# Study Guide: Substitutions in a Minibinder Against a Maleylpyruvate Isomerase Domain Protein

The target is a mycothiol-dependent maleylpyruvate isomerase metal-binding domain-containing protein from Micromonosporaceae.

Target sequence: MEVLPAIADERRRIADLVDSLTPAQLETPSLCGDWTIRQVAGHLLAAISKPVTPVLPLLARSGFNIHKANARLAALVADQPPSSLAQGLRDHADSSFRPPIVGYPGQLTDLQVHGQDMRRPLGLPHGLVHDRVRVSLDFLVGGRAVGFAPRRRLAKLRFEASDLDWSWGEGPLVTGPGEALMLAMTGREVALSELDGPGVPILRNRLTSSS

Starting binder sequence: MSKKLTPKEKFLMEVAHFHIVNSGNTDDDPNIIIFDQIELKKADNPDDPEVIEKLDALRKEVEEAL

Predicted complex (target, then binder):
């Protein structure tokens, strides 16, 4: 599977989603922290459009907390008409920009996870492509998933997908749909209801405990 | 007119910008994210002792500042 065409397709699917949502839907909480669906779209556009807001002053105003800086930038970029957000995503859909460290697999994972952060709270169809979910699962467990899945969250657990040929790790089993594995690995606690096995209570504790 | 960034400030901006635009999670310790990024960049340049030395110095400065 070629990763760049998959990234472009996921970016276009998110643009189409944004175009289809009402203002009320855009203000619905996402699965990502305290972000609204609009702010998630803003984050995805900021990730590729490199907005003019200087990052260092933004980080300083956030007390050098990159999560707070990220939320502020996402909100700033989201402060435009939804059609402009969607068009921005389409304008950059075929970008060959390769993020350092996480690379193209990290970009694909960001798009798939955040796409579900937007779709699931609204009860919308989420037909993720199994081969793309496999790429993201490999990325999340591969040791380079900085900012997605801390290594301690996944340690000493066995993960097995029920709907694709994928498994990883050793330890108490966590099994279920590959998408649910991906969402739980990236901190989306609600996905645990789709997972089974003796590893699930362990993973739940890791998601709900402060580190 | 515009403030010119030092090399250290430029690197911190790149690390912060990377996490701002590529984070799929909002509950990780942000300092651990920065340090993990530094260590992975060192691992990607194992045969360049000048890069490794600069990254080690930067890690120490970030630890002292953040």
């Amino acid at each position: 599977m070629e990763v760049l065409p998959a990234i472009a397709d996921e970016r276009r699917r998110i643009a189409d989603l944004v175009d289809s949502l009402t203002p009320a839907q855009l203000e619905t909480p996402s699965l990502c922290g305290d972000w609204t669906i609009r702010q998630v779209a803003g984050h995805l556009l900021a990730a590729i459009s490199k907005p003019v807001t200087p990052v260092l002053p933004l980080l300083a105003r956030s007390g050098f907390n990159i999560h707070k800086a990220n939320a502020r930038l996402a909100a700033l970029v989201a402060d435009q008409p939804p059609s402009s957000l969607a068009q921005g995503l389409r304008d950059h859909a075929d970008s060959s920009f390769r993020p350092p460290i996480v690379g193209y697999p990290g970009q694909l994972t960001d798009l798939q996870v955040h796409g579900q952060d937007m779709r699931r709270p609204l009860g919308l169809p989420h037909g993720l492509v199994h081969d793309r979910v496999r790429v993201s699962l490999d990325f999340l467990v591969g040791g380079r998933a900085v900012g997605f899945a801390p290594r301690r969250r996944l340690a000493k657990l066995r993960f097995e997908a029920s709907d694709l040929d994928w498994s990883w790790g050793e330890g108490p089993l966590v099994t279920g749909p590959g998408e649910a594995l991906m969402l739980a690995m990236t901190g989306r606690e609600v996905a645990l209801s789709e997972l089974d096995g003796p590893g699930v209570p362990i993973l739940r504790n890791r998601l709900t405990s402060s580190s | 007119m515009s403030k010119k960034l030092t090399p250290k400030e430029k690197f911190l901006m790149e690390v912060a910008h990377f996490h701002i635009v590529n984070s799929g999670n909002t509950d990780d310790d942000p300092n651990i994210i920065i340090f993990d990024q530094i260590e992975l960049k060192k691992a990607d340049n194992p045969d360049d002792p000048e890069v490794i030395e600069k990254l080690d110095a930067l890690r120490k400065e970030v630890e002292e500042a953040l």

Every structure here is a computed model, and every effect on binding is a calculated estimate rather than a laboratory measurement.

1. The starting binder is the first template, and M13 sits in its first helix. What does the substitution M13E do? It is predicted to stabilize the complex, and it becomes part of the template. M13 packs against the target's L56. E13 instead packs on target P54, and its side chain hydrogen-bonds to the backbone of target V55 and L56. A likely reason is that the polar glutamate side chain can form hydrogen bonds that methionine's hydrophobic one cannot offer.

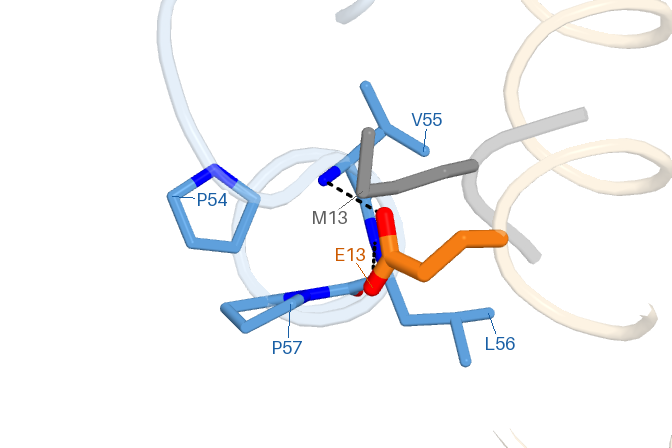
M13E, with the old side chain in gray, the new one in orange and target residues P54, V55, L56 and P57 in blue; the old binder is laid onto the new pose. Only one of the repeated predictions is pictured each time, with dashes for its possible hydrogen bonds; only those that persist from model to model count as bonds in the text.

2. What if F18, in helix 1, becomes aspartate while G24, in the loop after it, becomes valine (F18D/G24V)? Together they are predicted to stabilize the complex strongly, and both are carried forward. F18 packs on target P100, I101 and V102, whereas D18 keeps only P100. G24 has little more than backbone hydrogen bonds to target G147 and R188. V24 keeps those and adds packing on target D110, V113, H114, F148 and T186. The gain may come largely from valine supplying a side chain where glycine has none, but the pair is not separated here.

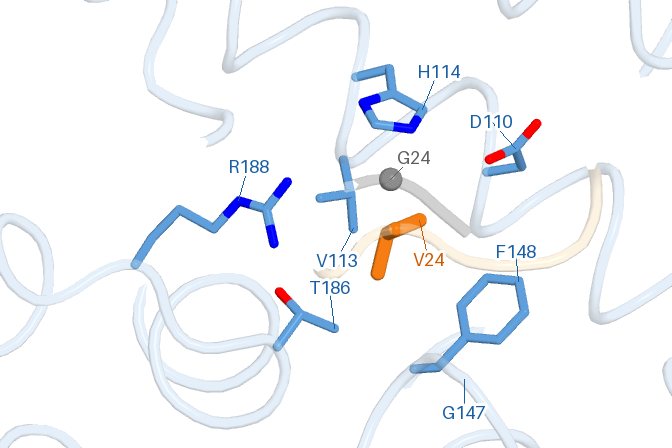
G24V beside target residues D110, V113, H114, G147, F148, T186 and R188.

3. How does the template respond to I20L/N22T, one substitution in helix 1 and one at the start of the loop? The variant is predicted to destabilize the complex strongly, so the template stays as it was. I20 packs on target V55, L59 and A69; L20 moves to A69, N70 and L73, and its backbone hydrogen bond passes from target N70 to H43. T22 actually gains neighbors, adding target P99, Q107 and F148 to V102. Nearby, E13 loses its packing on P54 and its bond to the backbone of V55. Leucine branches differently from isoleucine and may suit this pocket less well, though the two changes cannot be told apart.

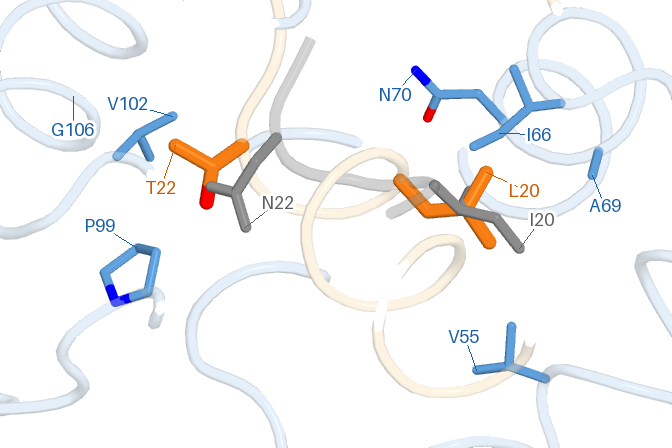
I20L and N22T with target residues V55, I66, A69, N70, P99, V102 and G106.

4. Q37 lies in helix 2. What follows from Q37M alone? This single substitution is predicted to destabilize the complex strongly, and it is not kept. Q37 packs on target I101 and V146, while M37 holds only V146. At a distance, the binder's N25 loses side-chain hydrogen bonds to the backbone of target G147 and to R188. These losses point the right way, but they seem modest for so large a predicted effect.

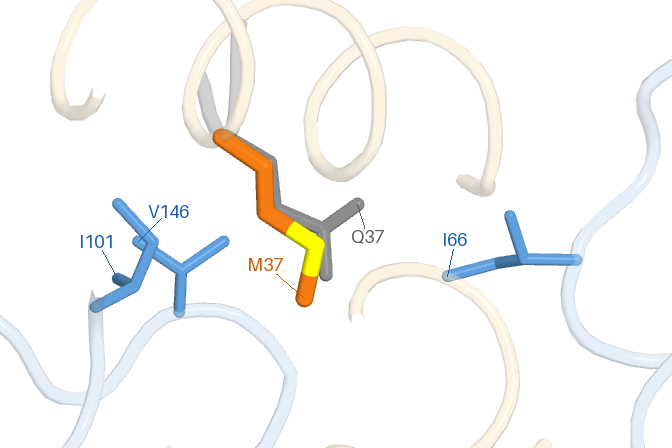
Q37M near target residues I66, I101 and V146.

5. Can the template take back its original residues at two positions, as E13M/V24G? The double reversal is predicted to destabilize the complex strongly, and the template is unchanged. M13 touches only target V55, without E13's packing on P54 or its side-chain bonds to the backbone of V55 and L56. G24 keeps the backbone bonds to target G147 and R188 but loses all of valine's packing. Glycine's lack of a side chain probably contributes, though the cost cannot be divided between the two positions.

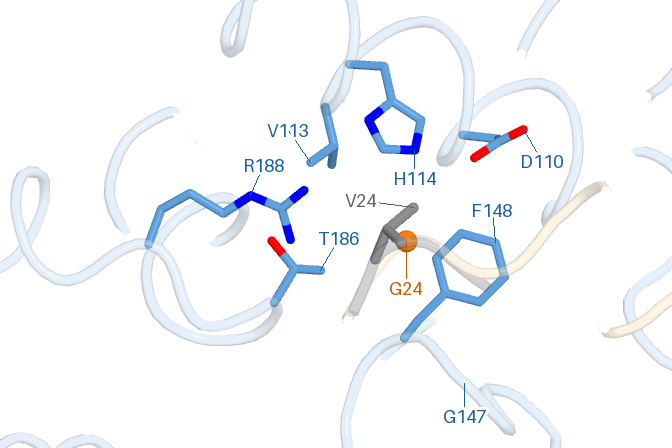
V24G with target residues D110, V113, H114, G147, F148, T186 and R188.

6. What happens with D28N/I33Y/L58M, spread over the loop, helix 2 and helix 3? The trio is predicted to destabilize the complex strongly and is dropped. D28 has a backbone hydrogen bond to target H67, packs on P150 and forms a salt bridge with R153. N28 has none of these and merely comes near target L207 and S210. Y33 exchanges target I66, V146 and G147 for N65, and M58 loses L58's contact with F64. Neutral asparagine cannot replace aspartate's charge opposite R153, which is one plausible part of a shared loss.

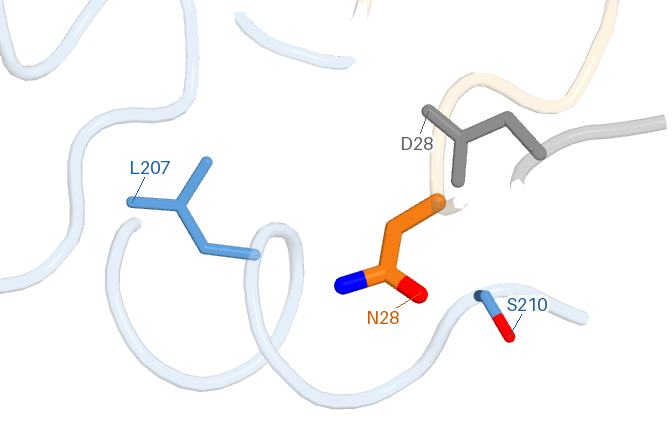
D28N near target residues L207 and S210, with the old binder laid onto the new pose.

7. Helix 1 now changes at two places, A16Q/D18E. Does the longer pair suit the target? It is predicted to destabilize the complex strongly, and neither substitution is kept. A16 packs on target V55 and L56; Q16 packs on L56 and L59. E18 appears to gain, reaching target P99 and I101 as well as P100, with side-chain bonds to the backbone of I101 and V102. The listed contacts therefore do not explain the result. One possibility is that bulky, polar glutamine is a poor exchange for small alanine among hydrophobic target residues.

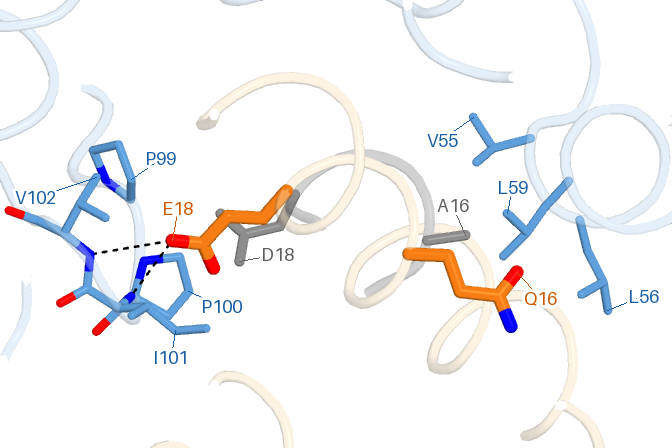
A16Q and D18E with target residues V55, L56, L59, P99, P100, I101 and V102.

8. What is the effect of N25F/D28E/A65Y, two loop substitutions and one in helix 3? Together they are predicted to destabilize the complex strongly, and the template stands. The model no longer places the binder reliably, so the new side chains have no contacts worth reading. In the template, N25 uses its side chain to bond to the backbone of target G147 and F148 and to R188; D28 pairs with R153, and A65 packs on F64. Phenylalanine cannot make asparagine's side-chain hydrogen bonds, a likely contributor, but the three effects remain entangled.

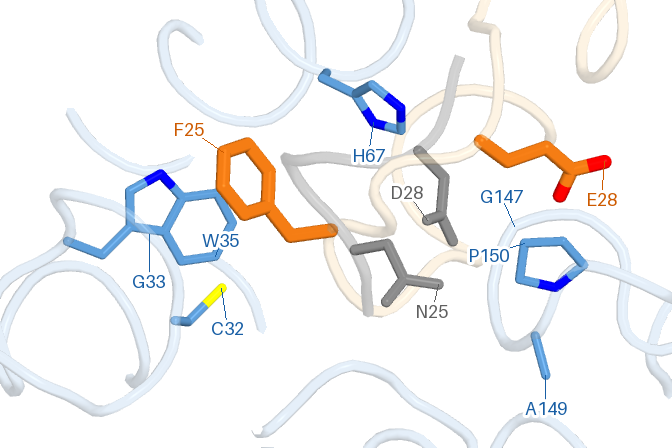
N25F and D28E with target residues C32, G33, W35, H67, G147, A149 and P150.

9. Does V21T/K41F, in helices 1 and 2, matter? The variant is predicted to leave the stability of the complex essentially unchanged, and the template is retained. T21 packs on target A47 just as V21 does. F41 keeps K41's contact with target I101 and adds P100. The similar contacts fit the neutral outcome, although two opposing effects could also cancel.

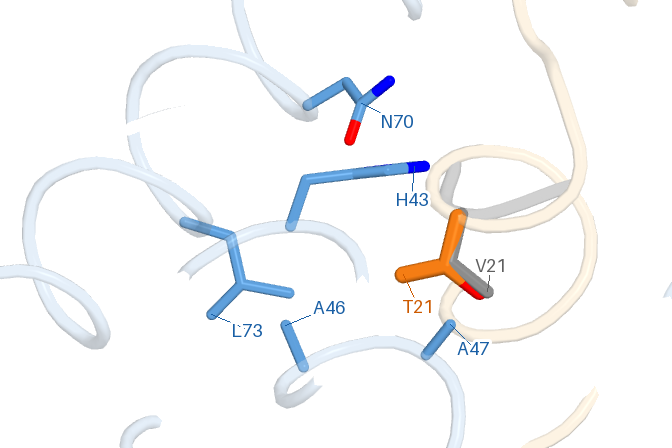
V21T near target residues H43, A46, A47, N70 and L73.

10. Positions 13 and 24 change again, this time as E13V/V24M. What does the model expect? This variant is predicted to destabilize the complex strongly, so E13 and V24 remain. V13 packs on target L56 but loses the side-chain bonds to the backbone of V55 and L56. M24 still packs on target D110, V113, H114, F148 and T186, and keeps its backbone bond to R188, yet loses the one to G147. Valine's nonpolar side chain cannot replace glutamate's hydrogen bonds, which may account for part of the loss.

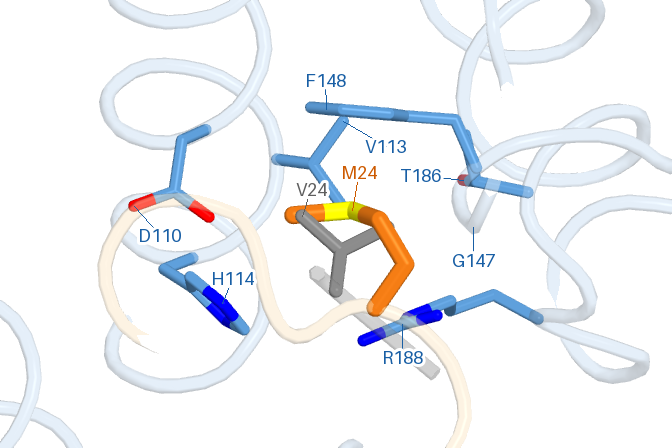
V24M with target residues D110, V113, H114, G147, F148, T186 and R188.

11. What comes of T26P/Q37M/E61L, which touches the loop, helix 2 and helix 3? The combination is predicted to stabilize the complex, and all three substitutions enter the template. T26 packs on target W35, whereas P26 packs on C32 and H67. M37 again keeps V146 and loses I101, while L61 sits only loosely near F64, where E61 packs. Since Q37M alone is strongly destabilizing in the earlier template, its partners probably offset it. Which partner does so is unresolved, and the contact changes do not settle it.

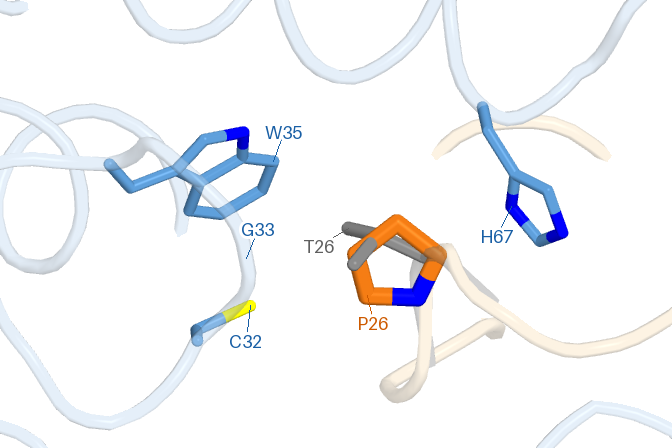
T26P with target residues C32, G33, W35 and H67.

12. Three helix 1 positions facing the target change in E13S/H17F/I20T. Is the helix that adaptable? The variant is predicted to destabilize the complex strongly, and the template holds. S13 only approaches target L56. F17 gains F97 but loses packing on P51 and H17's side-chain bond to the backbone of A46. T20 keeps A69 and N70, including the backbone bond to N70, but gives up V55 and L59. Threonine is less hydrophobic than isoleucine, a plausible handicap here, though no single substitution can be blamed.

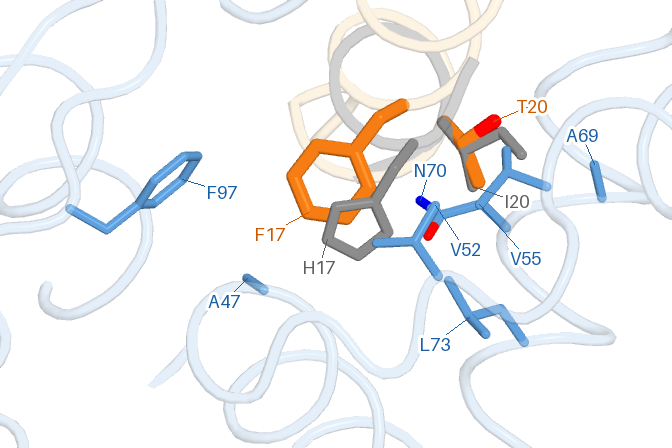
H17F and I20T with target residues A47, V52, V55, A69, N70, L73 and F97.

13. How does E13M fare when joined by K41Y in helix 2? The pair is predicted to destabilize the complex strongly and is not adopted. M13 retains target P54 but loses V55 and both side-chain bonds to the target backbone. Y41 keeps I101 and gains P100, much as F41 does in the neutral V21T/K41F. That similarity shifts suspicion toward the lost glutamate, whose polar contacts methionine cannot copy, but K41Y is never tried alone.

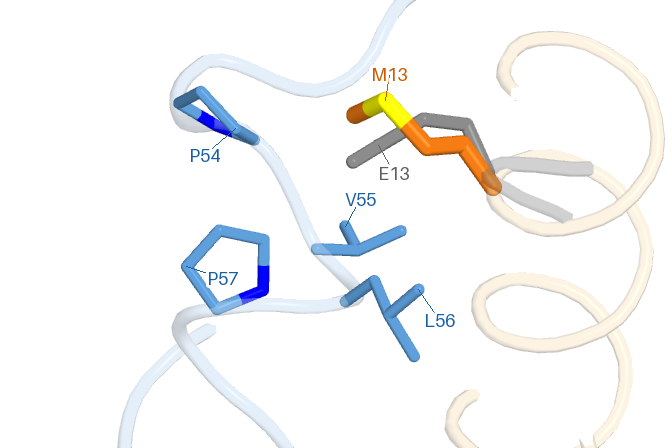
E13M beside target residues P54, V55, L56 and P57.

14. What if the changes are gentler, as in E13Q/D44E, in helices 1 and 2? Even so, the variant is predicted to destabilize the complex strongly, and the template is unchanged. Q13 packs only on target V55, losing P54 and the bonds to the backbone of V55 and L56. E44 preserves D44's salt bridge with target R144. Around position 13, L12 and A16 lose L56, and H17 loses A47. Glutamine lacks glutamate's negative charge, which may matter, although D44E cannot be cleared completely.

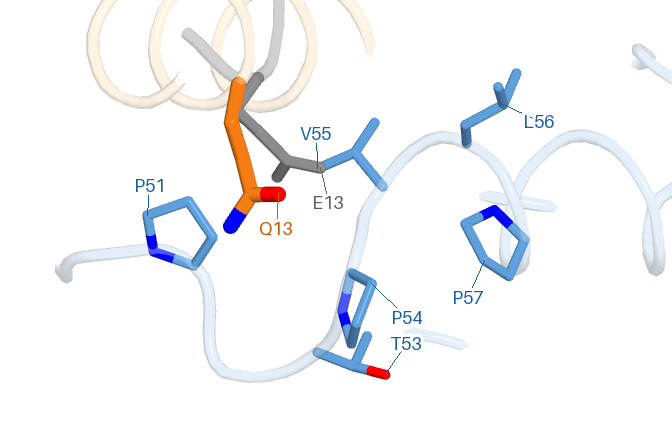
E13Q with target residues P51, T53, P54, V55, L56 and P57.

15. E64 is in helix 3. Does reversing its charge with E64K alter the complex? It is predicted to make essentially no difference, and the template keeps E64. Neither side chain has a lasting contact with the target. With no close partner there, a change of charge probably has little to act on.

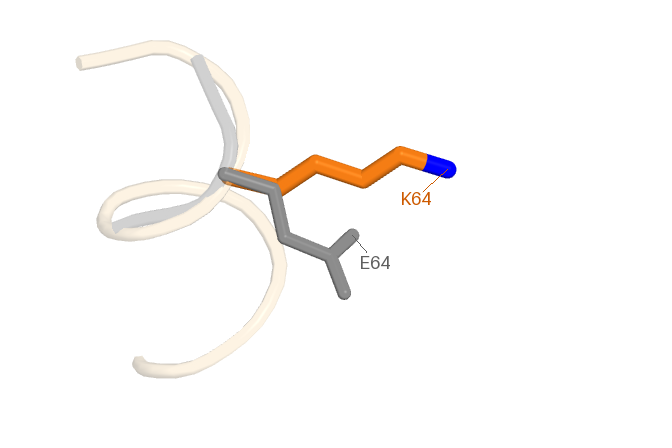
E64K, where no target residue is close enough to be drawn.

16. What does E13K/I20V/V62A do across helices 1 and 3? It is predicted to destabilize the complex strongly, and none of it is carried forward. K13 packs on target L56 but lacks E13's side-chain bonds. V20 retains A69, N70 and the backbone bond to N70, yet loses V55 and L59. A62 no longer meets F64, which V62 packs against. Valine and alanine are smaller than the residues they replace and may fill less space, while lysine reverses the charge at 13; the shares are unknown.

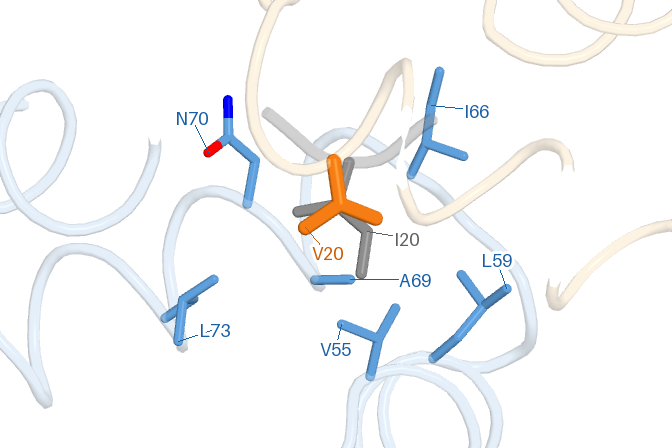
I20V with target residues V55, L59, I66, A69, N70 and L73.

17. Is P26 replaceable in the company of a helix 2 change, as P26E/L40V? This variant is predicted to destabilize the complex strongly, and P26 and L40 stay. E26 keeps target H67 and hydrogen-bonds to W35, but loses C32. V40 holds I101 without L40's contact with V146, and the binder's I33 and D36 also lose V146. Valine's smaller side chain may leave this hydrophobic patch less well covered, though P26E could be equally responsible.

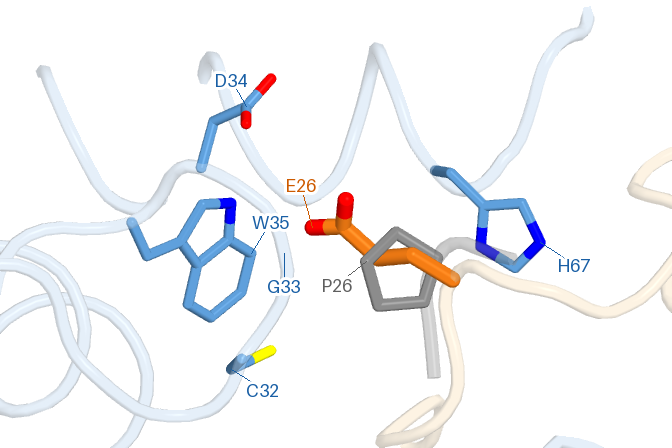
P26E with target residues C32, G33, D34, W35 and H67.

18. What does I34F/P49K, in helices 2 and 3, bring? The pair is predicted to stabilize the complex, and both substitutions join the template. F34 packs on target I66, as I34 does, and neither P49 nor K49 has a lasting target contact. Phenylalanine's larger aromatic side chain may cover I66 better, but the contacts barely change and leave the gain largely unexplained.

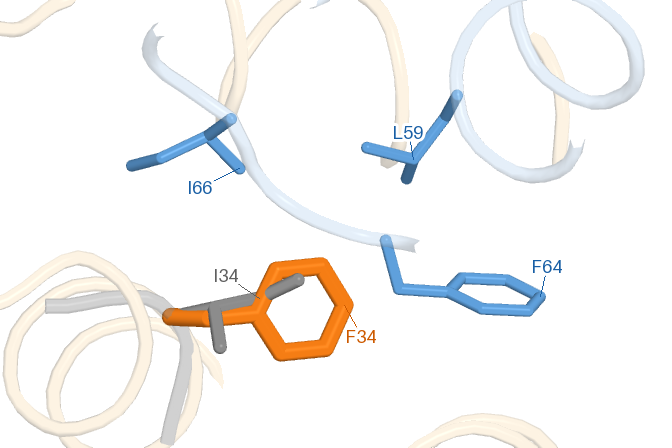
I34F with target residues L59, F64 and I66.

The overall best design is this last template, carrying M13E, F18D, G24V, T26P, I34F, Q37M, P49K and E61L. Relative to the starting binder, it is predicted to stabilize the complex strongly.

Final binder sequence: MSKKLTPKEKFLEEVAHDHIVNSVNPDDDPNIIFFDMIELKKADNPDDKEVIEKLDALRKLVEEAL

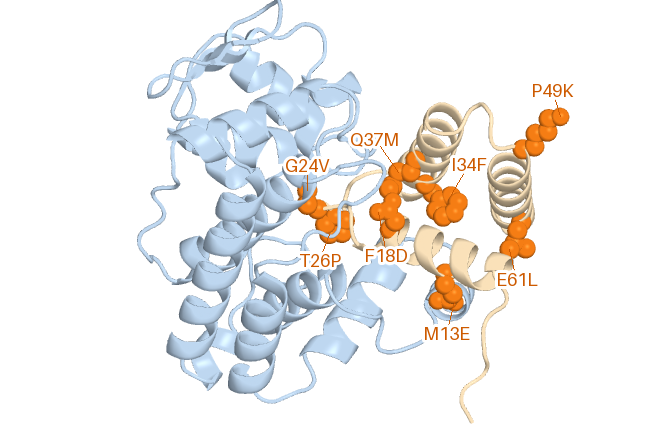
The whole final complex, with the target in pale blue, the binder in pale orange and side chains that differ from the start as orange spheres.

## What this target wants from a binder

In helix 1, the predictions favor glutamate at 13, able to pack on target P54 and V55 and bond to the backbone of V55 and L56. M13E earns this alone; methionine, valine, serine, glutamine and lysine all fare badly later, though always alongside other changes. Position 20 appears to want isoleucine against target L59, A69 and N70, since leucine, threonine and valine each appear in strongly destabilizing variants. Small alanine at 16 and aspartate at 18 are also favored, with less certainty.

In the loop, valine at 24 suits the surface formed by target H114, F148 and T186, while glycine gives up that packing and methionine loses a backbone bond. Both are tested only with changes at 13. N25 and D28 look worth keeping for their polar contacts, including D28's salt bridge with target R153. Proline at 26 is favored, but never in isolation.

Helix 2 wants hydrophobic side chains facing target I66, I101 and V146: I33, F34 and L40, with D44 paired to R144. Methionine at 37 depends on context, harmful alone yet acceptable with T26P and E61L. Helix 3 offers V62, L61 and A65 to target F64, with limited evidence for each.

The predictions advise against giving up glutamate at 13, trimming hydrophobic side chains at 20 or 40, or disturbing the polar loop. They suggest more freedom at 64, which lies away from the target, and perhaps at 21 and 41. Added contacts alone are a poor guide: several variants gain them and are still predicted to destabilize the complex.